Nanobody variants against a Burkholderiales response regulator

The target is a response regulator transcription factor from Burkholderiales, possibly a single domain of it.

Target sequence: MTPVLHLVDDDLGFRRALARLLRALGHTVQEYGSAQEFLAVPSPAAGCLLLDVHMPGLSGLDLQARLAPHADSLPVIFITGQGDIPMSVRAIRAGAEDFLTKPVGRVVLVEAIERALARAERARATQERQAARAQLLARLSAREHEVALLLARGWLNKQVAAALGTTERTVKAHRSRIMEKLAIRSAVELARLLDQA

Starting nanobody, numbered sequentially along the chain: QLQLVESGGGLVQPGGSLRLSCEASGFTFSDLNMGWYRQAPGKQRELVAFIYRNGTALYADSVKGRFTISRDNAKNTVYLQMNSLRPEDTAIYYCAARNYSGGRYSRYWGKGTPVTVSS

The predicted pose of the binder on its target:
């Protein structure tokens, strides 16, 4: 999938000029005249967000705050003519990848985009690993999951049996099925898998 | 196997020249955007020059007019011609490749080639 640069700026002239530059460089660009226009898109394509701070209605900082749960998967680069040091510090602390003032040097912009896209790819890879882990854990029955949680804490089969009101033989059978279903060989591997839940 | 191999670094006197090469293997080279980065001791890695797959080149202000990035798609190679070298150009130079097609957009790095500029 080709990443999309989502360009949000109410200044038509600047936005069109920057979009033309980025497209001429080979980027895929989607333009938005406001934060509200961007928010109307239910599932924006993977990539990064190039965002002006001062816009009518919702500001770029307001948009960043609304997107905070997705800061790693859709990183924000601010590009603005009206920024100061306290504003840039707030934006970076809130998770922005960079804060750039107009006029923006082309190399500075390209490197910020490359960092943002790398951050988005790392987030995607993490999400894929987490989804694969969730799919593995979904193979366990409810009882197997109870046994797995206690085994992951380092409990002996006898202790698990006592806690769950069953026999040590039954716990050993669950342990074997858990190890097989999850394609793991040890309680250490089980603890690592469940700890990342 | 996806691989970037840099060469051409070394020791040179101020005012001298070097030509760095980076051969890419395991890629569709014509789909790559390519960059040269450098990292001086105790500093962060910085972009020095970048060349898009369409041939458009960009340069950091510190090297503009002295360095030239180019590509040869037939040889799967990107070059950095470094002229009028200064002691502040001393760094490890890294080749990087980014593929914006083929379903993933990962950045790949070479192992680096050291450049030392001193008298």
């Amino acid at each position: 999938m080709t990443p999309v640069l989502h360009l949000v700026d109410d200044d038509l002239g600047f936005r069109r000029a920057l979009a033309r530059l980025l497209r001429a460089l080979g980027h895929t660009v989607q333009e938005y005249g406001s934060a509200q226009e961007f928010l109307a898109v239910p599932s924006p394509a993977a990539g990064c967000l190039l965002l002006d701070v001062h816009m009518p209605g919702l500001s770029g900082l307001d948009l960043q705050a609304r997107l905070a749960p997705h800061a790693d998967s859709l990183p924000v680069i601010f590009i603005t003519g009206q920024g100061d040091i306290p504003m840039s510090v707030r934006a970076i602390r809130a998770g922005a990848e960079d804060f750039l003032t107009k006029p923006v040097g082309r190399v500075v912009l390209v490197e910020a985009i490359e960092r943002a896209l790398a951050r988005a790819e790392r987030a995607r890879a993490t999400q894929e690993r987490q989804a694969a882990r969730a799919q593995l854990l979904a193979r366990l029955s409810a009882r197997e999951h109870e046994v797995a949680l206690l085994l992951a804490r380092g409990w002996l089969n006898k202790q698990v049996a006592a806690a769950l009101g069953t026999t040590e033989r039954t716990v050993k059978a669950h342990r074997s099925r858990i190890m097989e279903k999850l394609a793991i060989r040890s309680a250490v591997e089980l603890a690592r898998l469940l700890d990342q839940a | 196997q996806l691989q970037l191999v840099e060469s051409g670094g070394g020791l040179v006197q101020p005012g001298g020249s070097l030509r760095l090469s980076c051969e890419a293997s395991g890629f569709t080279f014509s789909d790559l955007n390519m960059g040269w980065y450098r990292q001086a001791p105790g500093k962060q890695r910085e972009l020095v020059a970048f060349i898009y797959r369409n041939g458009t080149a960009l340069y950091a202000d510190s090297v503009k007019g002295r360095f030239t990035i180019s590509r040869d798609n037939a040889k799967n190679t990107v070059y950095l011609q470094m002229n009028s070298l200064r002691p502040e150009d001393t760094a490890i130079y890294y080749c990087a490749a980014r593929n914006y097609s083929g379903g993933r957009y990962s950045r790949y790095w070479g192992k680096g080639t050291p450049v030392t500029v001193s008298s």

Every structure and every effect on binding described here is computed rather than measured, and is best read as a plausible estimate.

The first design carries L58M, in the binder's CDR2. In the starting sequence, Leu58 rests against Arg106 and Val110 on a target helix. The substitution is predicted to be deleterious, so the start remains the parent sequence, meaning the best design so far and the basis for the next. Met58 cannot be placed reliably, though one possibility is that branched leucine fits this patch better than a longer, more flexible chain.

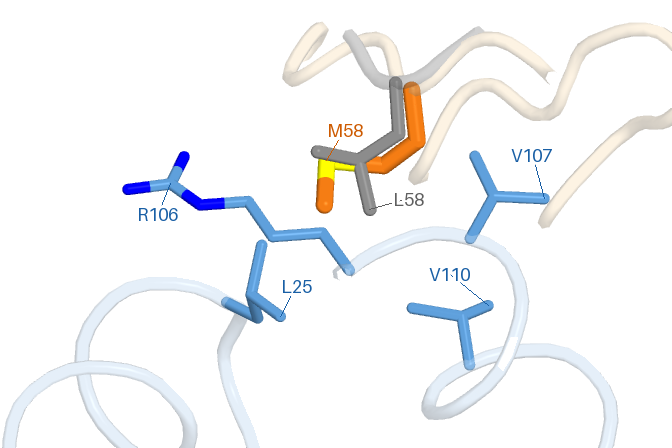
L58M near target Leu25, Arg106, Val107 and Val110, with the old side chain in gray, the new one in orange and target residues in blue. The close-ups each come from a single predicted structure, whose polar contacts are dashed; the text counts only contacts that most of the models share.

G103F puts an aromatic ring into CDR3, where Gly103 only grazes the target's Met1 and Arg124. This design is predicted to be beneficial and becomes the parent sequence. Phe103 lies against Arg124, and the gain probably comes from the ring covering part of that long arginine side chain.

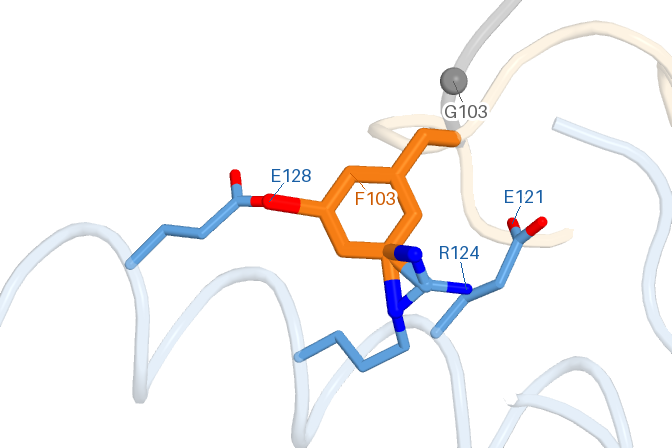
G103F near target Glu121, Arg124 and Glu128, with the old binder laid onto the new pose.

In CDR2, T56N replaces a threonine that sits against target Leu25. The predicted effect is neutral, and the parent sequence keeps Thr56. Asn56 gives up the Leu25 contact and forms a hydrogen bond to the backbone of target Ala24, an exchange that seems to be about even.

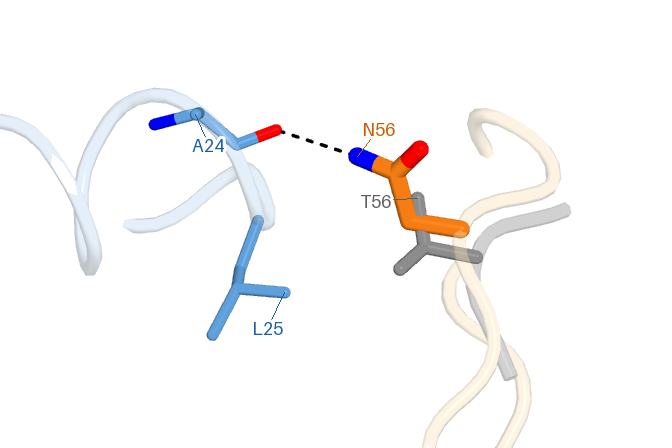
T56N beside target Ala24 and Leu25.

Nearby in CDR2, N54Y changes an asparagine that hydrogen-bonds to the backbone of target Ala24. Tyrosine here is predicted to be strongly deleterious, and Asn54 stays. The new residue has no dependable modelled position. A large ring would presumably struggle to reproduce a bond made by a short amide close to the target's main chain.

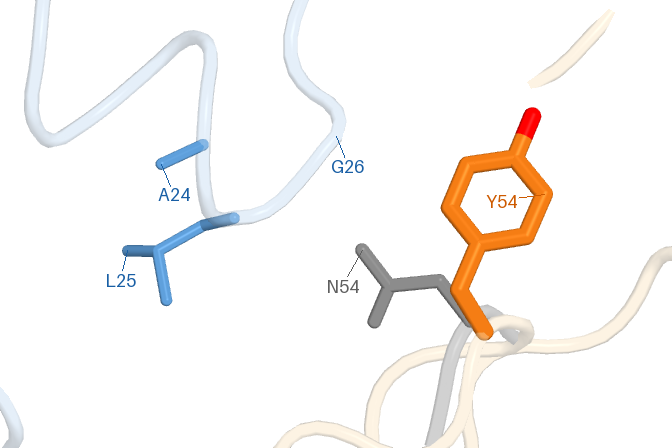
N54Y near target Ala24, Leu25 and Gly26, with the variant laid onto the earlier design's pose.

N54D exchanges the same asparagine, with its bond to target Ala24, for an acid of nearly identical shape. The substitution is predicted to be strongly deleterious and is not kept. The contacts of Asp54 are uncertain, but bulk alone cannot explain this result. Asparagine can donate a hydrogen bond to a backbone carbonyl and a charged aspartate side chain cannot, which suggests that the position needs a donor at the proper distance.

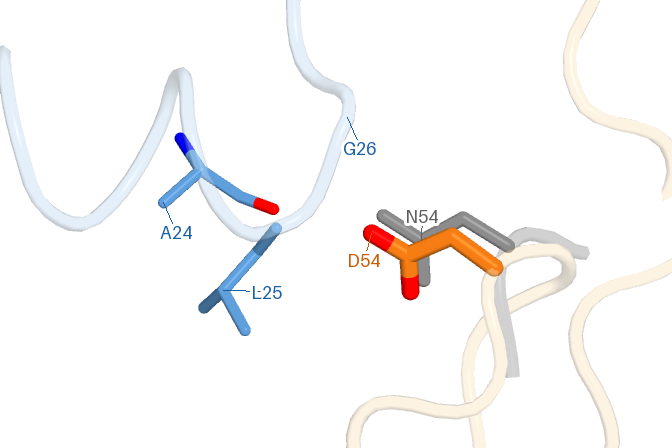
N54D beside target Ala24, Leu25 and Gly26.

G102H adds a side chain to a CDR3 glycine that makes only glancing contact with target Met1. The prediction is deleterious, leaving the parent sequence unchanged. His102 is not placed with confidence, so contacts do not explain the loss. The loop may need the small size or backbone freedom of glycine at this point.

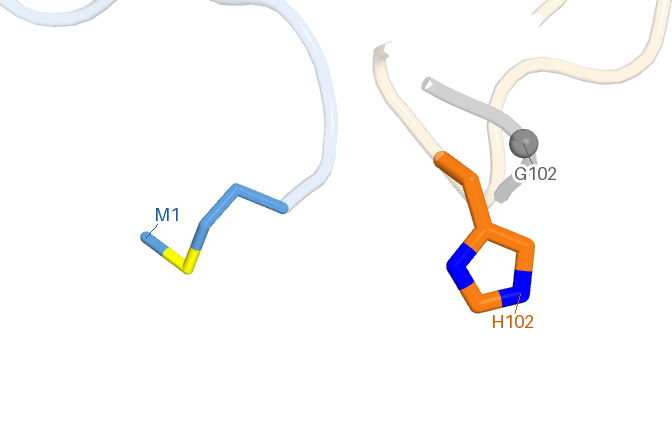
G102H near target Met1.

Y52W enlarges an aromatic residue in CDR2. Tyr52 nestles against the target's Leu25, His27 and Val110, and also hydrogen-bonds to His27. This substitution is predicted to be strongly deleterious, so tyrosine is retained. There is no trustworthy geometry for Trp52, but its wider ring system lacks the hydroxyl and probably cannot match both the nonpolar fit and the polar bond.

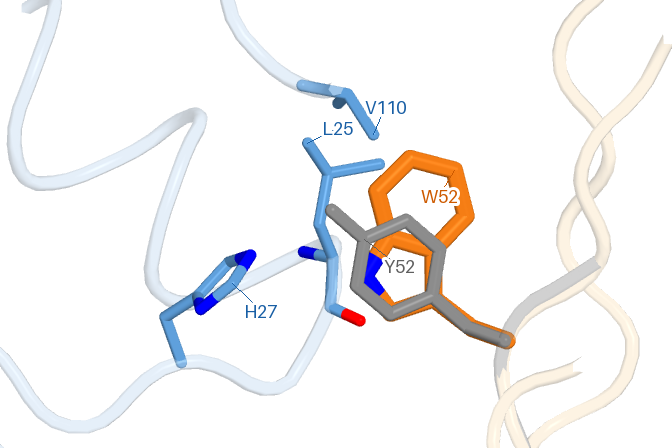
Y52W near target Leu25, His27 and Val110, with the variant laid onto the earlier design's pose.

With N54F, a wholly nonpolar side chain replaces the binder amide that bonds to the backbone of target Ala24. A strongly deleterious effect is predicted, and the design is set aside. Where Phe54 would sit is unclear. Tyrosine, aspartate and phenylalanine all lack a short side chain that can donate a hydrogen bond, and this is the simplest inference that covers all three.

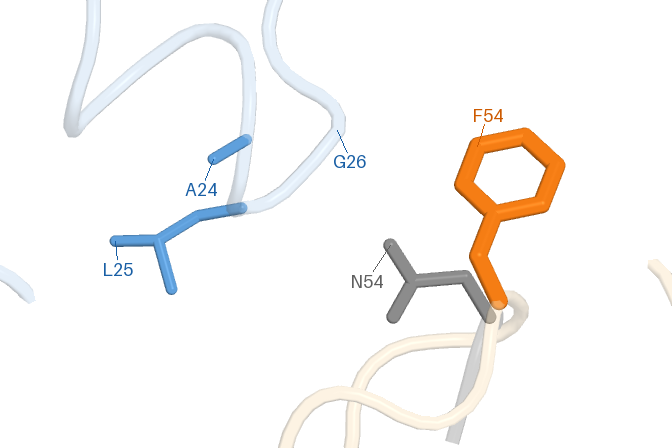
N54F beside target Ala24, Leu25 and Gly26.

G102I places a branched, hydrophobic residue at the CDR3 glycine that brushes target Met1. Isoleucine is predicted to be strongly deleterious, and Gly102 remains. No reliable contacts can be assigned to Ile102. Branching next to the backbone restricts the shapes a loop can take, so a larger penalty than with histidine would fit a need for flexibility.

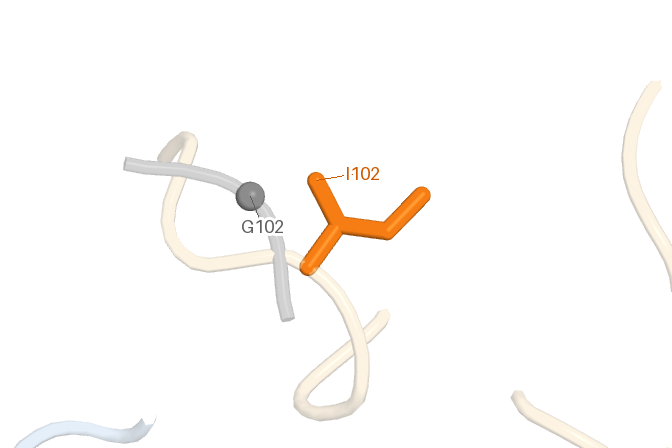
G102I, with no target residue close enough to be drawn.

R98N shortens a CDR3 side chain and removes its positive charge. In the parent sequence, Arg98 forms a salt bridge with target Glu114 and leans on Leu117. The substitution is predicted to be beneficial, and this design, carrying both Asn98 and Phe103, becomes the parent sequence. Asn98 simply rests against Glu114, but other parts of the loop gain contacts. Binder Tyr100 now presses against Glu114, binder Tyr105 hydrogen-bonds to that glutamate's backbone, and Phe103 makes a backbone-to-backbone hydrogen bond with target Met1. The smaller residue may let its neighbors settle onto the helix, which would outweigh the lost salt bridge.

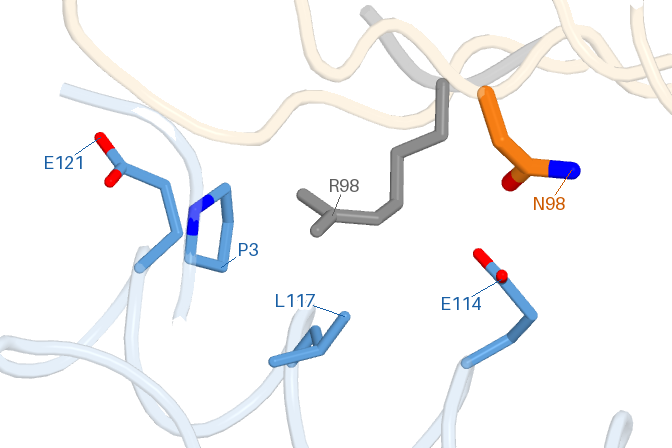
R98N near target Pro3, Glu114, Leu117 and Glu121.

F103G returns binder position 103 to glycine, now alongside Asn98. In this parent sequence, Phe103 meets the target through its backbone hydrogen bond with Met1. The reversal is predicted to be beneficial and is carried forward. The backbone of Gly103 hydrogen-bonds to target Arg124, and binder Tyr105 gains contact with target Glu121. Meanwhile, binder Gly102 loses a backbone bond with Met1, and binder Arg107 no longer lies against target Glu114. A likely reading is that the ring helped in the loop arrangement that went with Arg98, whereas glycine better suits the arrangement with Asn98. The value of a substitution can depend on the rest of the loop.

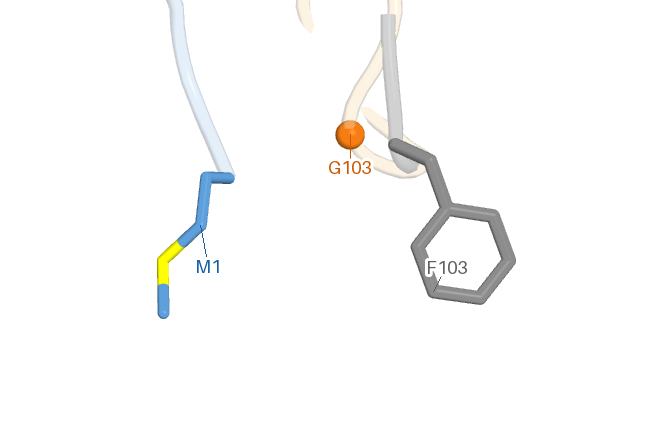
F103G near target Met1.

T56N is now made in the new parent sequence, where binder Thr56 still touches target Leu25. It is predicted to be neutral here too, and threonine stays. Asn56 keeps the Leu25 contact while bonding to the backbone of target Ala24, and binder Asn98 gains a hydrogen bond to target Glu114. These additions bring no clear advantage, perhaps because polar groups must give up bonds to water to make them.

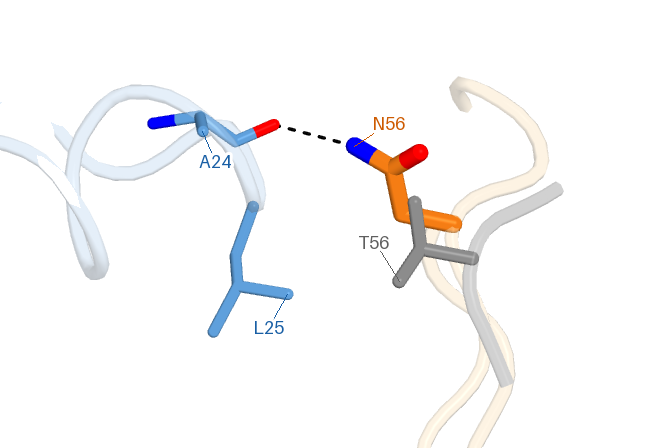
T56N beside target Ala24 and Leu25.

Y105R swaps a CDR3 aromatic for a positively charged residue. Tyr105 lies along the target helix across Glu114, Leu117, Ala118 and Glu121, with hydrogen bonds to the side chain and backbone of Glu114. The design is predicted to be strongly deleterious and is dropped. Arg105 only skims Glu121. The losses also spread: binder Tyr100 leaves target His27, and binder Arg104 loses its salt bridges to target Glu121 and Glu128. The tyrosine ring appears to hold the loop in place, a role that a complementary charge does not fill even on this acidic surface.

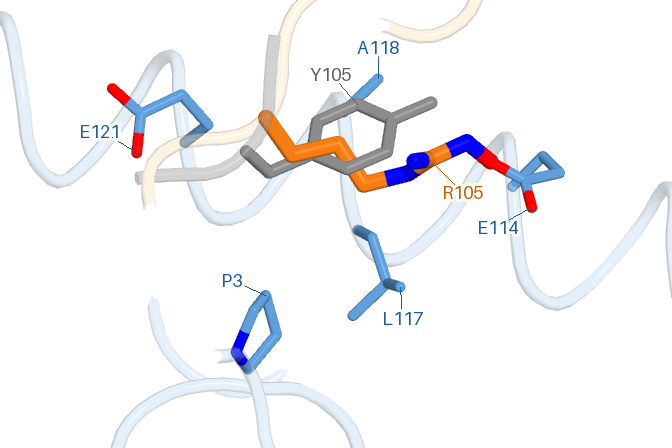
Y105R near target Pro3, Glu114, Leu117, Ala118 and Glu121.

Y100W alters another CDR3 tyrosine, which contacts the target's His27 and Glu114 and hydrogen-bonds to the latter. The outcome is predicted to be neutral, so the parent sequence keeps Tyr100. Trp100 sits against target Pro3 and Leu117 instead. That nonpolar contact plausibly makes up for the interactions it gives away.

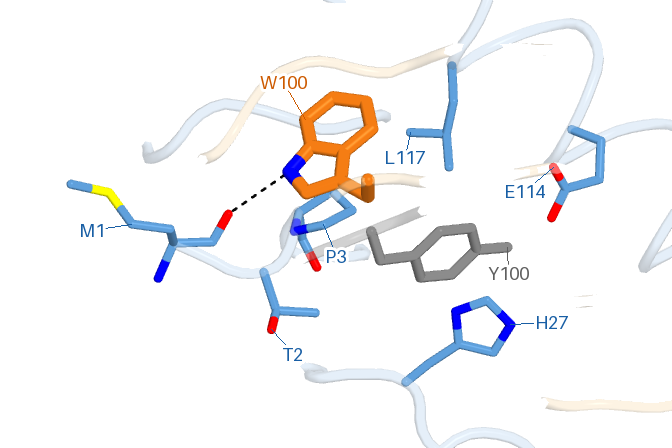
Y100W near target Met1, Thr2, Pro3, His27, Glu114 and Leu117.

R104D reverses a charge in CDR3. Arg104 forms salt bridges with target Glu121 and Glu128, and lies against target Arg124 despite their like charges. Aspartate is predicted to be strongly deleterious and is not adopted. Asp104 has only marginal contact with Glu121. Elsewhere, binder Asn54 loses its bond to target Ala24, while binder Tyr100 and Tyr105 lose their packing against target His27 and Glu114, respectively. The short acid is probably repelled by the glutamates, disturbing the fit as far away as CDR2.

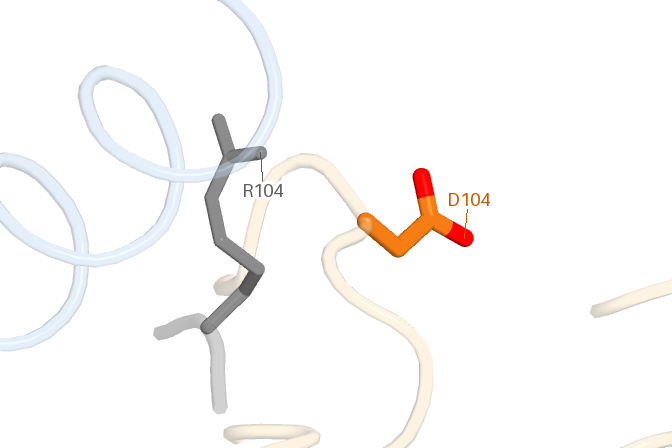
R104D, with the old binder laid onto the new pose and no target residue close enough to be drawn.

The best design overall is the one produced by F103G. Because that substitution undoes G103F, it differs from the start only by R98N, which on its own is therefore predicted to be strongly beneficial. The modelled interface is of moderate confidence.

Final sequence: QLQLVESGGGLVQPGGSLRLSCEASGFTFSDLNMGWYRQAPGKQRELVAFIYRNGTALYADSVKGRFTISRDNAKNTVYLQMNSLRPEDTAIYYCAANNYSGGRYSRYWGKGTPVTVSS

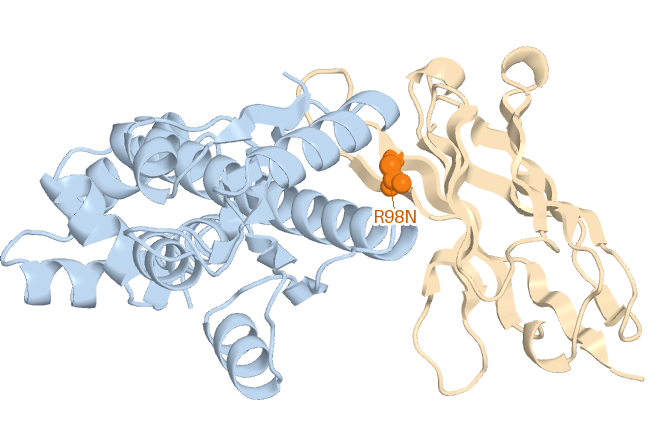
The whole final complex, with the target in pale blue, the binder in pale orange and the side chain changed by R98N as orange spheres.

Against this target, the predictions favor a CDR3 that lies closely along the helical surface from target Glu114 to Glu128. In the binder, that means tyrosine at 105 for packing and hydrogen bonding, a positive arginine at 104 facing the glutamates, and the smaller, uncharged asparagine in place of arginine at 98. Position 100 accepts tyrosine or tryptophan. Glycine is preferred at 102, and also at 103 once Asn98 is present.

In CDR2, the predictions favor Tyr52 against target Leu25, His27 and Val110, Asn54 as a short donor to the backbone of target Ala24, and Leu58 against target Arg106 and Val110. Either threonine or asparagine serves at 56. The modelled interface also includes binder Tyr37 and Arg107 bonding to target Glu111, binder Leu47 on target Val107 and Glu111, and binder Phe50 on target Val110 and Glu114, although no design tests their importance. The binder changes that the predictions most disfavor are an aromatic or acid at 54, tryptophan at 52, isoleucine at 102, a negative charge at 104, and trading the ring at 105 for arginine.